User: What surface of the target does this nanobody cover? The target is a Bacteroidota general stress protein with an FMN-binding split barrel domain, and the sequence may be just one domain of it.

Target: MSIENLTHTKAIEKLKELSESARICMFCTNLTELPMNSRPMSLQECDNQGNLWFISSAESNKNFEIKEENKVQLFFMNNSNSEYLSIYGKAFIYKDKNTIEEQWSSLANAWFEEGKDDPKVTVIRVTPEETYYWDTKAGKFITMMSFVGAALTGSTTDNSDGVEGNLNIR

Starting nanobody: QVQLQESGGGLVQPGGSLRLSCAASGSSVSDLPTGWYRQPPGKQREWVATIHKSGKTRYADSVKGRFAISRDNAKNTVYLQMNDLKPEDTAVYYCNAISPAFLSWGQGTQVTVSS

Predicted structure:
């Protein structure tokens, strides 16, 4: 197991920890337009590959916008733990029964009158490309330096009260 | 935020009936999808029934024809009428209310179906 593989695994673990702790994000689409379009969305899971999964309606504006431009920005916020997570990545829409079954939550019955068999059900996978996190408990600010590439460096580089961490998810 | 409180659980013989109540405060039940879930002993929580904002209802296959979910907007309360109860219906029953920004659960009410 290489040093890069261990760092990648730890980055995914941190991504999973922060995203699932917050559960709800502001999901932003249409990033080249101002103002961006955004709405709250509930995370179904962050998987062992670092992908983030959501359930969404095929008739929603966000699904339409993702088909036009699949670059998205997500913001997770857990004020109770002073944890914040910023994710830039690409979104992919799935309509197949197997993917829907894998990601279906019984809580989604609230949104789809025909349940998991509702023809409007889709699943969105977000694959992170650049991420930042802040993990400050005693008022400290942790600034995450994001990077894209093969090389990973983990260090505290901010002169704030926080601890900076690097996540490299490809 | 909505606060939810379940009541109406208890011990009942097989074939019996119970009506569970889920009283809400802080928001109207007519504005949010609400549902019933249950957690059988030693098992994961499972969906039982949903009433949508439109009034449409849906049920898990295991309870169709025996359970009925309803809503009384004047009392801000959602009900689960449980008929023809079976031992496998034994569980802690929870109600919830869901919006894109929050998920609220009640504290649960125990239903035990036993001879």

Reply: It covers helical residues from Ser106 to Trp111, the following loop with Glu113 and Glu114, and Pro40 on a strand. The nanobody's framework meets the helix, CDR2 reaches the glutamates, and CDR3 lies against Leu107, Trp111 and Pro40. Numbering is sequential along each chain, with no antibody scheme. All structures and binding outcomes here are computed, not measured.

User: Taking the starting nanobody as the current lead, is p.Lys56Arg with p.Ser99Leu bad news for binding?

Reply: Yes, predicted binding is far worse. In the lead, Lys56 of CDR2 lies against the target's Glu113 and forms a salt bridge with Glu114, while Ser99 of CDR3 only grazes Trp111. Arginine keeps the charge, but the mutant cannot be placed reliably, so the cause is unclear.

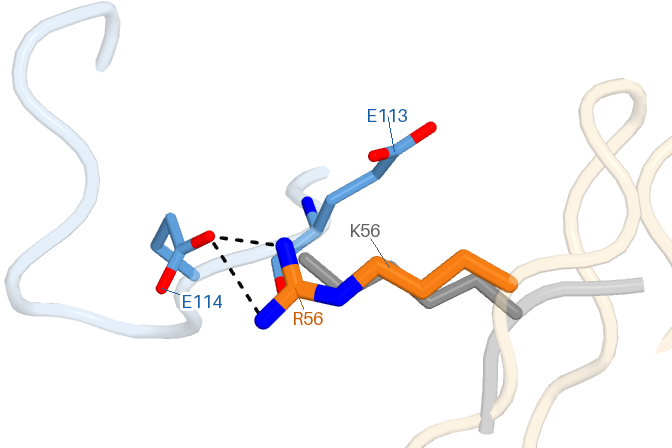
The p.Lys56Arg site with target Glu113 and Glu114; in close-ups, old side chains are gray, new ones orange and target residues blue. These views use one predicted model apiece and draw its polar contacts as dashes; some don't hold up in repeat predictions, and the text doesn't count them.

User: Compare p.Lys56Arg, p.Arg58Thr and p.Ser99Val together with the current lead: which binds more tightly?

Reply: The lead is predicted to, by a wide margin. Its Arg58 hydrogen-bonds to the target's Asn109 and rests against both glutamates, a reach threonine probably lacks. This mutant also has no dependable pose. Both mutants so far contain Arg56, but both alter position 99 too.

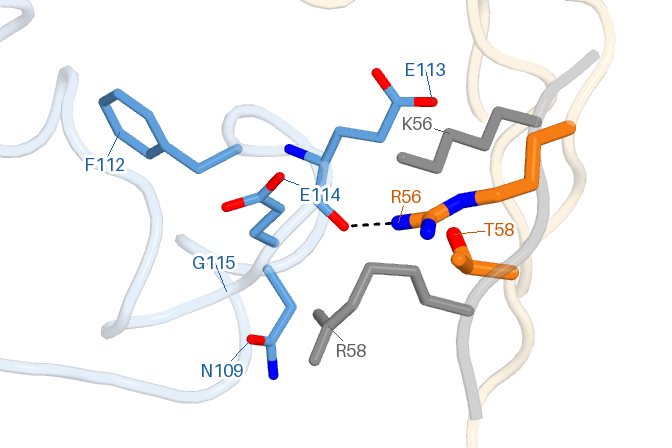
Substitutions p.Lys56Arg and p.Arg58Thr near target Asn109, Glu113 and Glu114.

User: Is binding preserved with p.Thr50Val and p.Asn96His?

Reply: No, it is predicted to fall sharply. Thr50 in CDR2 brushes the target's Asn109 and Ala110, and Asn96 in CDR3 brushes Leu107. Such light contacts don't explain the loss, and the mutant's placement is uncertain.

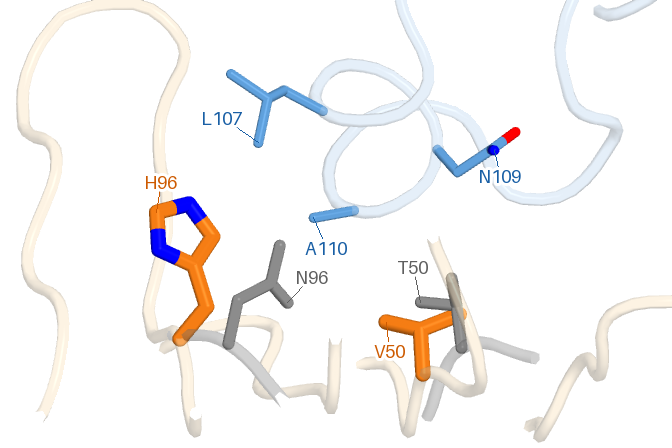
Substitutions p.Thr50Val and p.Asn96His near target Leu107, Asn109 and Ala110.

User: Is combining p.Thr50Val, p.Arg58Leu and p.Leu103Val bad news?

Reply: No, it's good news in the predictions, and this mutant becomes the current lead. Val50 swaps a hydroxyl for a methyl and settles against the target's Asn109 and Ala110. Leu58 gives up arginine's hydrogen bond but packs against Asn109 and Glu114, and Val103 in CDR3 keeps contact with Leu107.

In the framework, Trp105 leaves Leu107, while Tyr37 trades its bond to the Ser106 backbone for bonds to that side chain and the Leu107 backbone. Closer nonpolar packing may explain the gain, though no single substitution can take the credit.

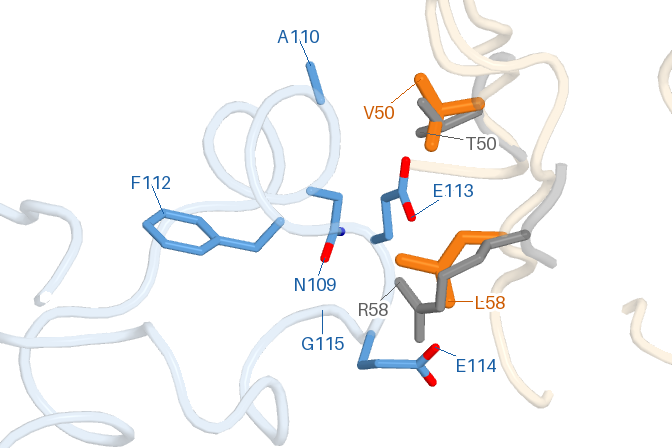
Substitutions p.Arg58Leu and p.Thr50Val near target Asn109, Ala110 and Glu114.

User: Which binds more tightly, the current lead or a mutant with p.Val50Thr, p.Leu58Arg and p.Ser99Asp?

Reply: The lead, by far, in the model. Arg58 regains its bond to the target's Asn109, but Thr50 loosens against the helix and Tyr37 reverts to its earlier bond. Asp99 only skims Trp111. New contacts from the binder's Ala101 and Phe102 to Pro40 and Ile24 apparently don't compensate.

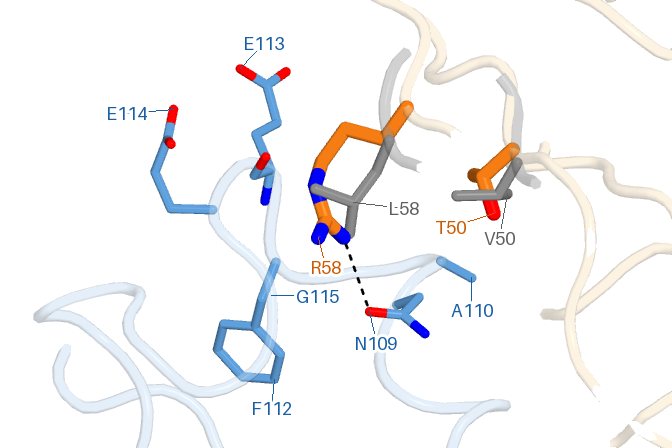
Substitutions p.Leu58Arg and p.Val50Thr near target Asn109, Ala110 and Glu114.

User: Does binding survive p.Ser54Asn with p.Asn96Pro?

Reply: It is predicted to weaken. Asn54 in CDR2 keeps serine's hydrogen bond to the target's Glu113. Pro96 loses a faint contact with Leu107, and Tyr37 loses its bonds to the helix. Proline, lacking a backbone NH, may disturb the base of CDR3.

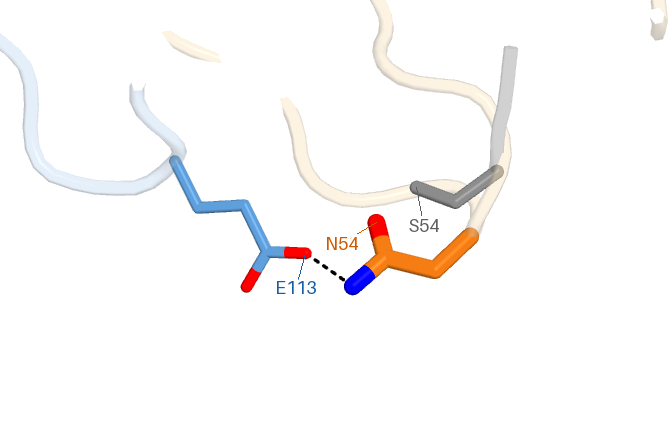
Substitution p.Ser54Asn beside target Glu113.

User: Would p.His52Tyr, p.Leu58Ser and p.Ser99Glu together hurt binding?

Reply: Yes, heavily, according to the prediction. The lead's His52 in CDR2 hydrogen-bonds to the backbone of the target's Asn109 and nestles against Ala110 and Glu113. Tyrosine may be too long there, and serine offers less packing surface than Leu58. Without a reliable pose, these remain guesses.

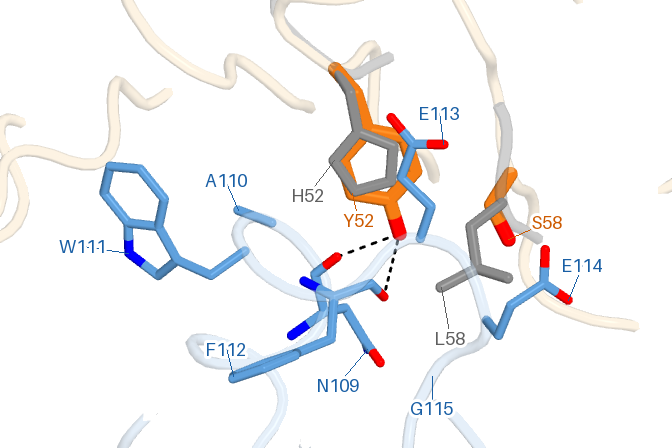
Substitutions p.His52Tyr and p.Leu58Ser near target Asn109, Ala110, Glu113 and Glu114.

User: Compare p.Leu58Asn, p.Ile98Ala and p.Pro100Met with the current lead: which holds the target better?

Reply: The lead is predicted to. Asn58 trades packing for a bond to the backbone of the target's Glu113. In CDR3, Ile98 covers Leu107, Ala110 and Trp111, whereas alanine just grazes the last two. Met100 adds Phe112 to proline's Trp111 contact, and Ser99 and Ala101 gain contacts, but the lost nonpolar packing seems to matter more.

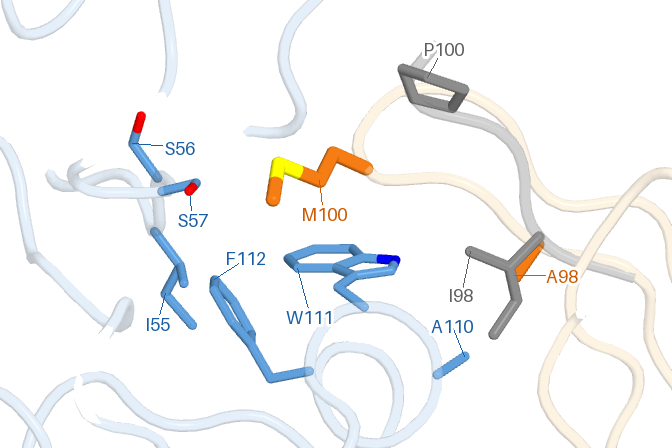
Substitutions p.Pro100Met and p.Ile98Ala near target Ala110, Trp111 and Phe112, with the old binder laid onto the new pose.

User: Is binding preserved with p.Ile98Val, p.Pro100Tyr and p.Ala101Leu?

Reply: Preserved and improved, the model predicts, so this becomes the current lead. Val98 keeps the target's Leu107 and Ala110 but drops Trp111. Tyr100 lies against Pro40 and bonds to its backbone, while its own backbone bonds to Trp111. Leu101 spreads across Ile24, Pro40, Met41, Ser42 and Trp111, where alanine only brushed Ile24. Covering this largely hydrophobic patch plausibly outweighs a few contacts lost on the helix.

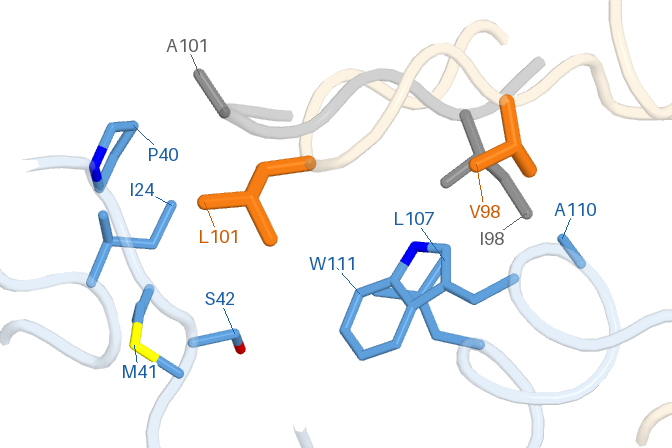
Substitutions p.Ala101Leu and p.Ile98Val near target Ile24, Pro40, Met41, Leu107 and Trp111.

User: Is p.Tyr100Pro with p.Leu101Ala bad news?

Reply: Yes, predicted binding drops. Pro100 touches only the target's Trp111, and Ala101 makes no lasting contact. Since Val98 stays, this suggests the previous gain depends on positions 100 and 101, without separating them.

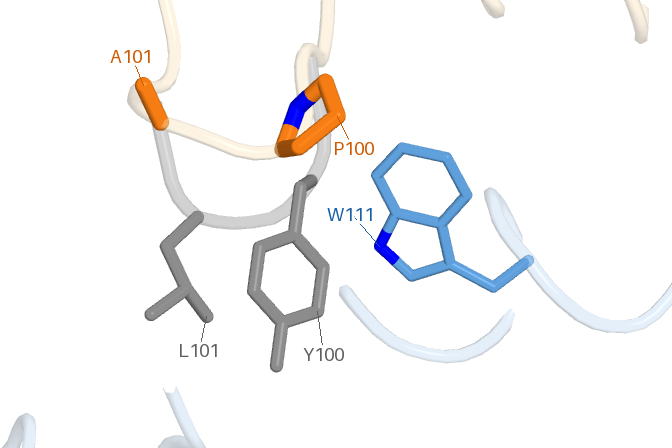
Substitutions p.Leu101Ala and p.Tyr100Pro near target Trp111, with the old binder laid onto the new pose.

User: Which binds more tightly, a mutant with p.His52Phe, p.Leu58Ser and p.Tyr100Pro, or the current lead?

Reply: The lead is predicted to be far stronger. The mutant removes the side chains that bond to the backbones of the target's Asn109 and Pro40, and shortens Leu58. Any of these could matter, but no trustworthy pose emerges.

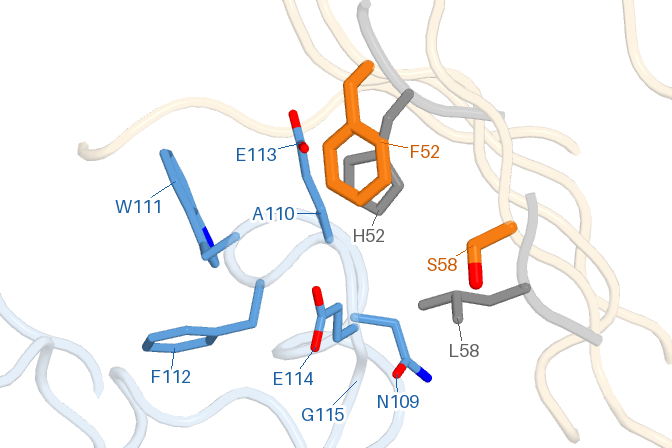
Substitutions p.His52Phe and p.Leu58Ser near target Asn109, Ala110 and Glu113.

User: Does binding hold up with p.Lys56Arg and p.Leu58Gln?

Reply: No, the predicted loss is large. Arg56 bonds to the backbone of the target's Glu113 instead of packing against that residue. Gln58 bonds to the backbones of Asn109 and Gly115, but keeps only Glu114 of leucine's packing partners, and Val50 slips off Asn109. The new bonds may repay too little, since polar groups must shed water to form them.

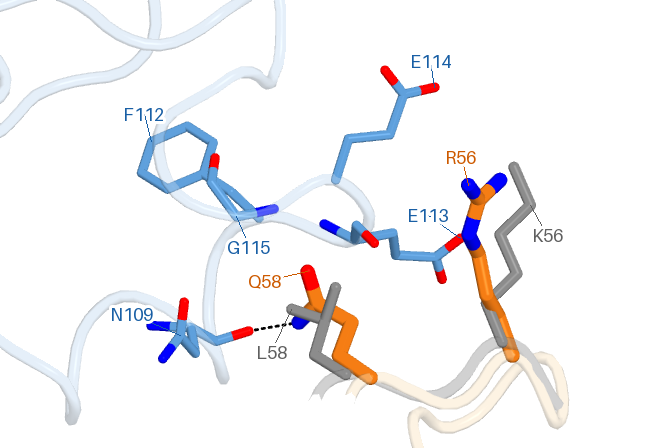
Substitutions p.Leu58Gln and p.Lys56Arg near target Asn109, Glu113, Glu114 and Gly115.

User: Are p.His52Arg, p.Ser54Arg and p.Leu58Phe together bad for binding?

Reply: Yes, very bad in the predictions. Arginines might seem suited to the target's glutamates, but they replace compact residues already bonded to Asn109 and Glu113. Crowding is possible, although the pose is too uncertain to show it.

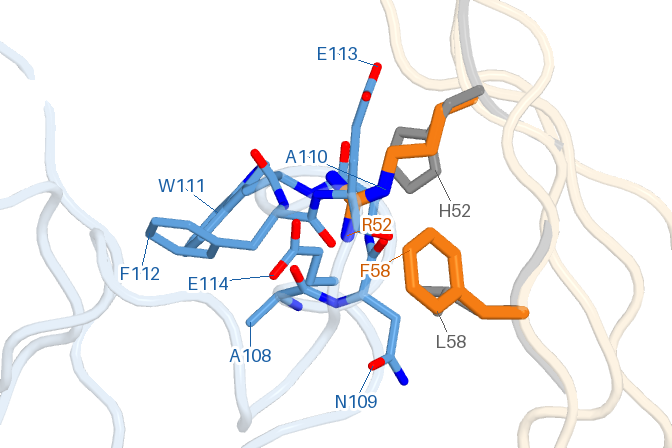
Substitutions p.His52Arg and p.Leu58Phe near target Asn109, Glu113 and Glu114, with the mutant laid onto the earlier design's pose.

User: Compare p.His52Phe plus p.Leu101Phe with the current lead: which binds better?

Reply: The lead, by a large predicted margin. Phe52 lies along the target from Asn109 to Glu113 but cannot make histidine's hydrogen bond. Phe101 keeps only Pro40 of leucine's contacts, and Tyr100 loses its bond to Trp111. Shape and bonding appear to count for more than hydrophobic bulk.

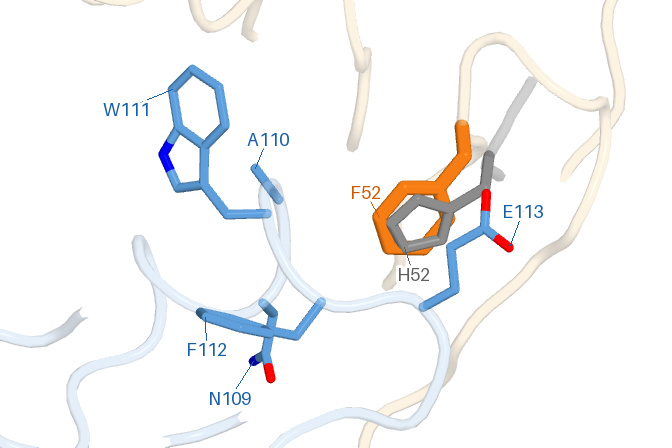
Substitution p.His52Phe beside target Asn109, Ala110, Trp111, Phe112 and Glu113.

User: Is binding preserved with p.Ser99Asp and p.Leu101Pro?

Reply: Yes, and it is predicted to improve, making this the current lead. Neither serine nor aspartate at 99 holds the target steadily. Pro101 leaves Trp111 but retains Ile24, Pro40, Met41 and Ser42. Tyr100 shifts from Pro40 to Met41 and the Ser42 backbone, and Tyr37 regains its bond to Leu107 as Val98 leaves that residue. Proline may stiffen CDR3 in a useful shape, though Asp99 could also contribute.

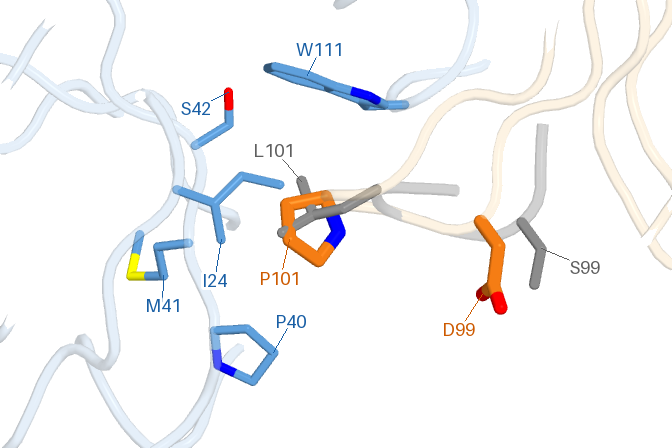
Substitutions p.Leu101Pro and p.Ser99Asp near target Ile24, Pro40, Met41, Ser42 and Trp111.

User: Is combining p.Thr34Asn, p.Val50Thr and p.Tyr100Pro bad news?

Reply: Yes, the model expects weaker binding. Position 34 in CDR1 has no stable contact either way. Thr50 keeps the target's Ala110 but loses Asn109, and Pro100 keeps Trp111 but loses Met41 and the Ser42 bond. New backbone bonds made by Tyr37 and His52 seem insufficient to compensate.

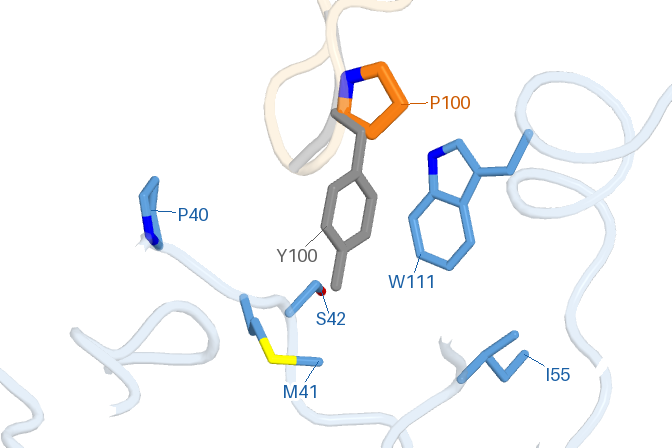
Substitution p.Tyr100Pro near target Met41, Ser42 and Trp111.

User: Which binds more tightly, the current lead or p.Leu58Ser with p.Tyr100Leu?

Reply: The lead is computed to be much stronger. Leu58 rests against the target's Asn109 and Glu113, whereas serine just skims Glu113. Leu100 retains Trp111 but loses Met41 and the Ser42 bond. Both parts of the interface thin out, which probably explains the drop.

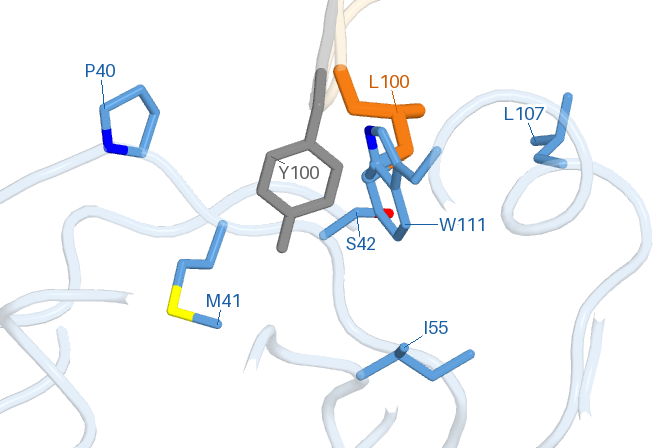
Substitution p.Tyr100Leu near target Met41, Ser42 and Trp111.

User: Is binding preserved with p.Leu58Phe and p.Phe102Leu?

Reply: No, it is predicted to decline. Phe58 keeps the target's Asn109 but moves from Glu113 to Glu114 and Gly115. In CDR3, Phe102 covers Ile24 and Pro40, while leucine hardly reaches Ile24. Losing the ring's broad surface is a plausible cause, though Phe58 may share the blame.

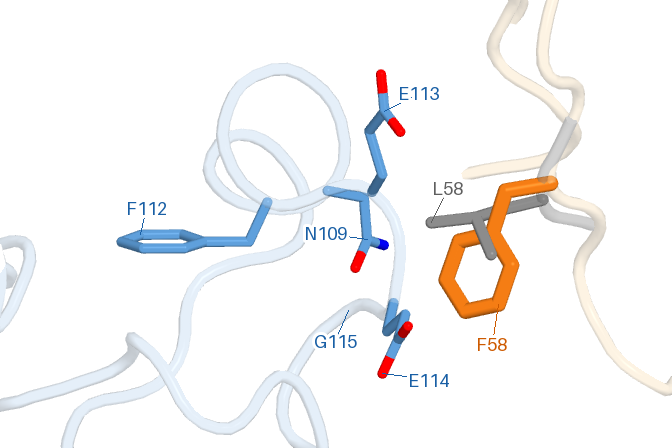
Substitution p.Leu58Phe near target Asn109, Glu113, Glu114 and Gly115.

User: Which design is best overall?

Reply: The current lead, with a confidently modelled interface and far better predicted binding than the start. It carries p.Thr50Val, p.Arg58Leu, p.Ile98Val, p.Ser99Asp, p.Pro100Tyr, p.Ala101Pro and p.Leu103Val.

Final nanobody: QVQLQESGGGLVQPGGSLRLSCAASGSSVSDLPTGWYRQPPGKQREWVAVIHKSGKTLYADSVKGRFAISRDNAKNTVYLQMNDLKPEDTAVYYCNAVDYPFVSWGQGTQVTVSS

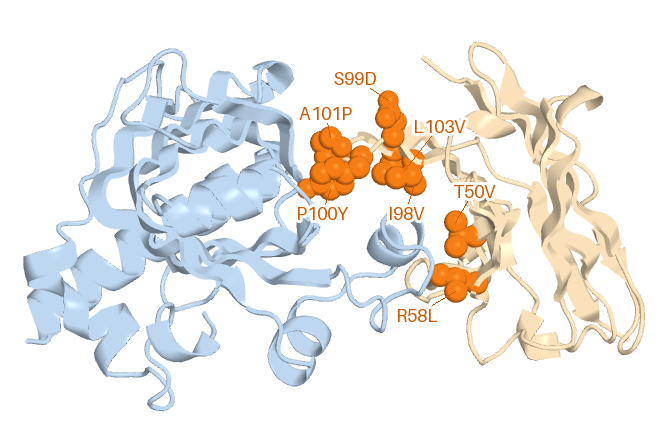
The whole final complex, with the target pale blue, the binder pale orange and side chains that differ from the start as orange spheres.

User: What does this target want from a binder?

Reply: Along the target's helix, the predictions favor medium-sized nonpolar side chains at binder positions 50, 58, 98 and 103, supported by Pro33, Trp47 and the hydrogen bonds of Tyr37. At the end of the helix and the acidic loop, they favor keeping His52 bonded to the Asn109 backbone, Ser54 bonded to Glu113 and Lys56 paired with Glu114. Over the strand patch of Ile24 and Pro40 to Ser42, they favor Tyr100, which both packs and hydrogen-bonds, proline or else leucine at 101, and aromatic Phe102.

They disfavor replacing the binder's His52, Asn96 or Tyr100, putting arginine at 56, using polar residues or phenylalanine at 58, and shrinking 98 or 101 to alanine. Every mutant combines substitutions, so these preferences are inferred from patterns across them.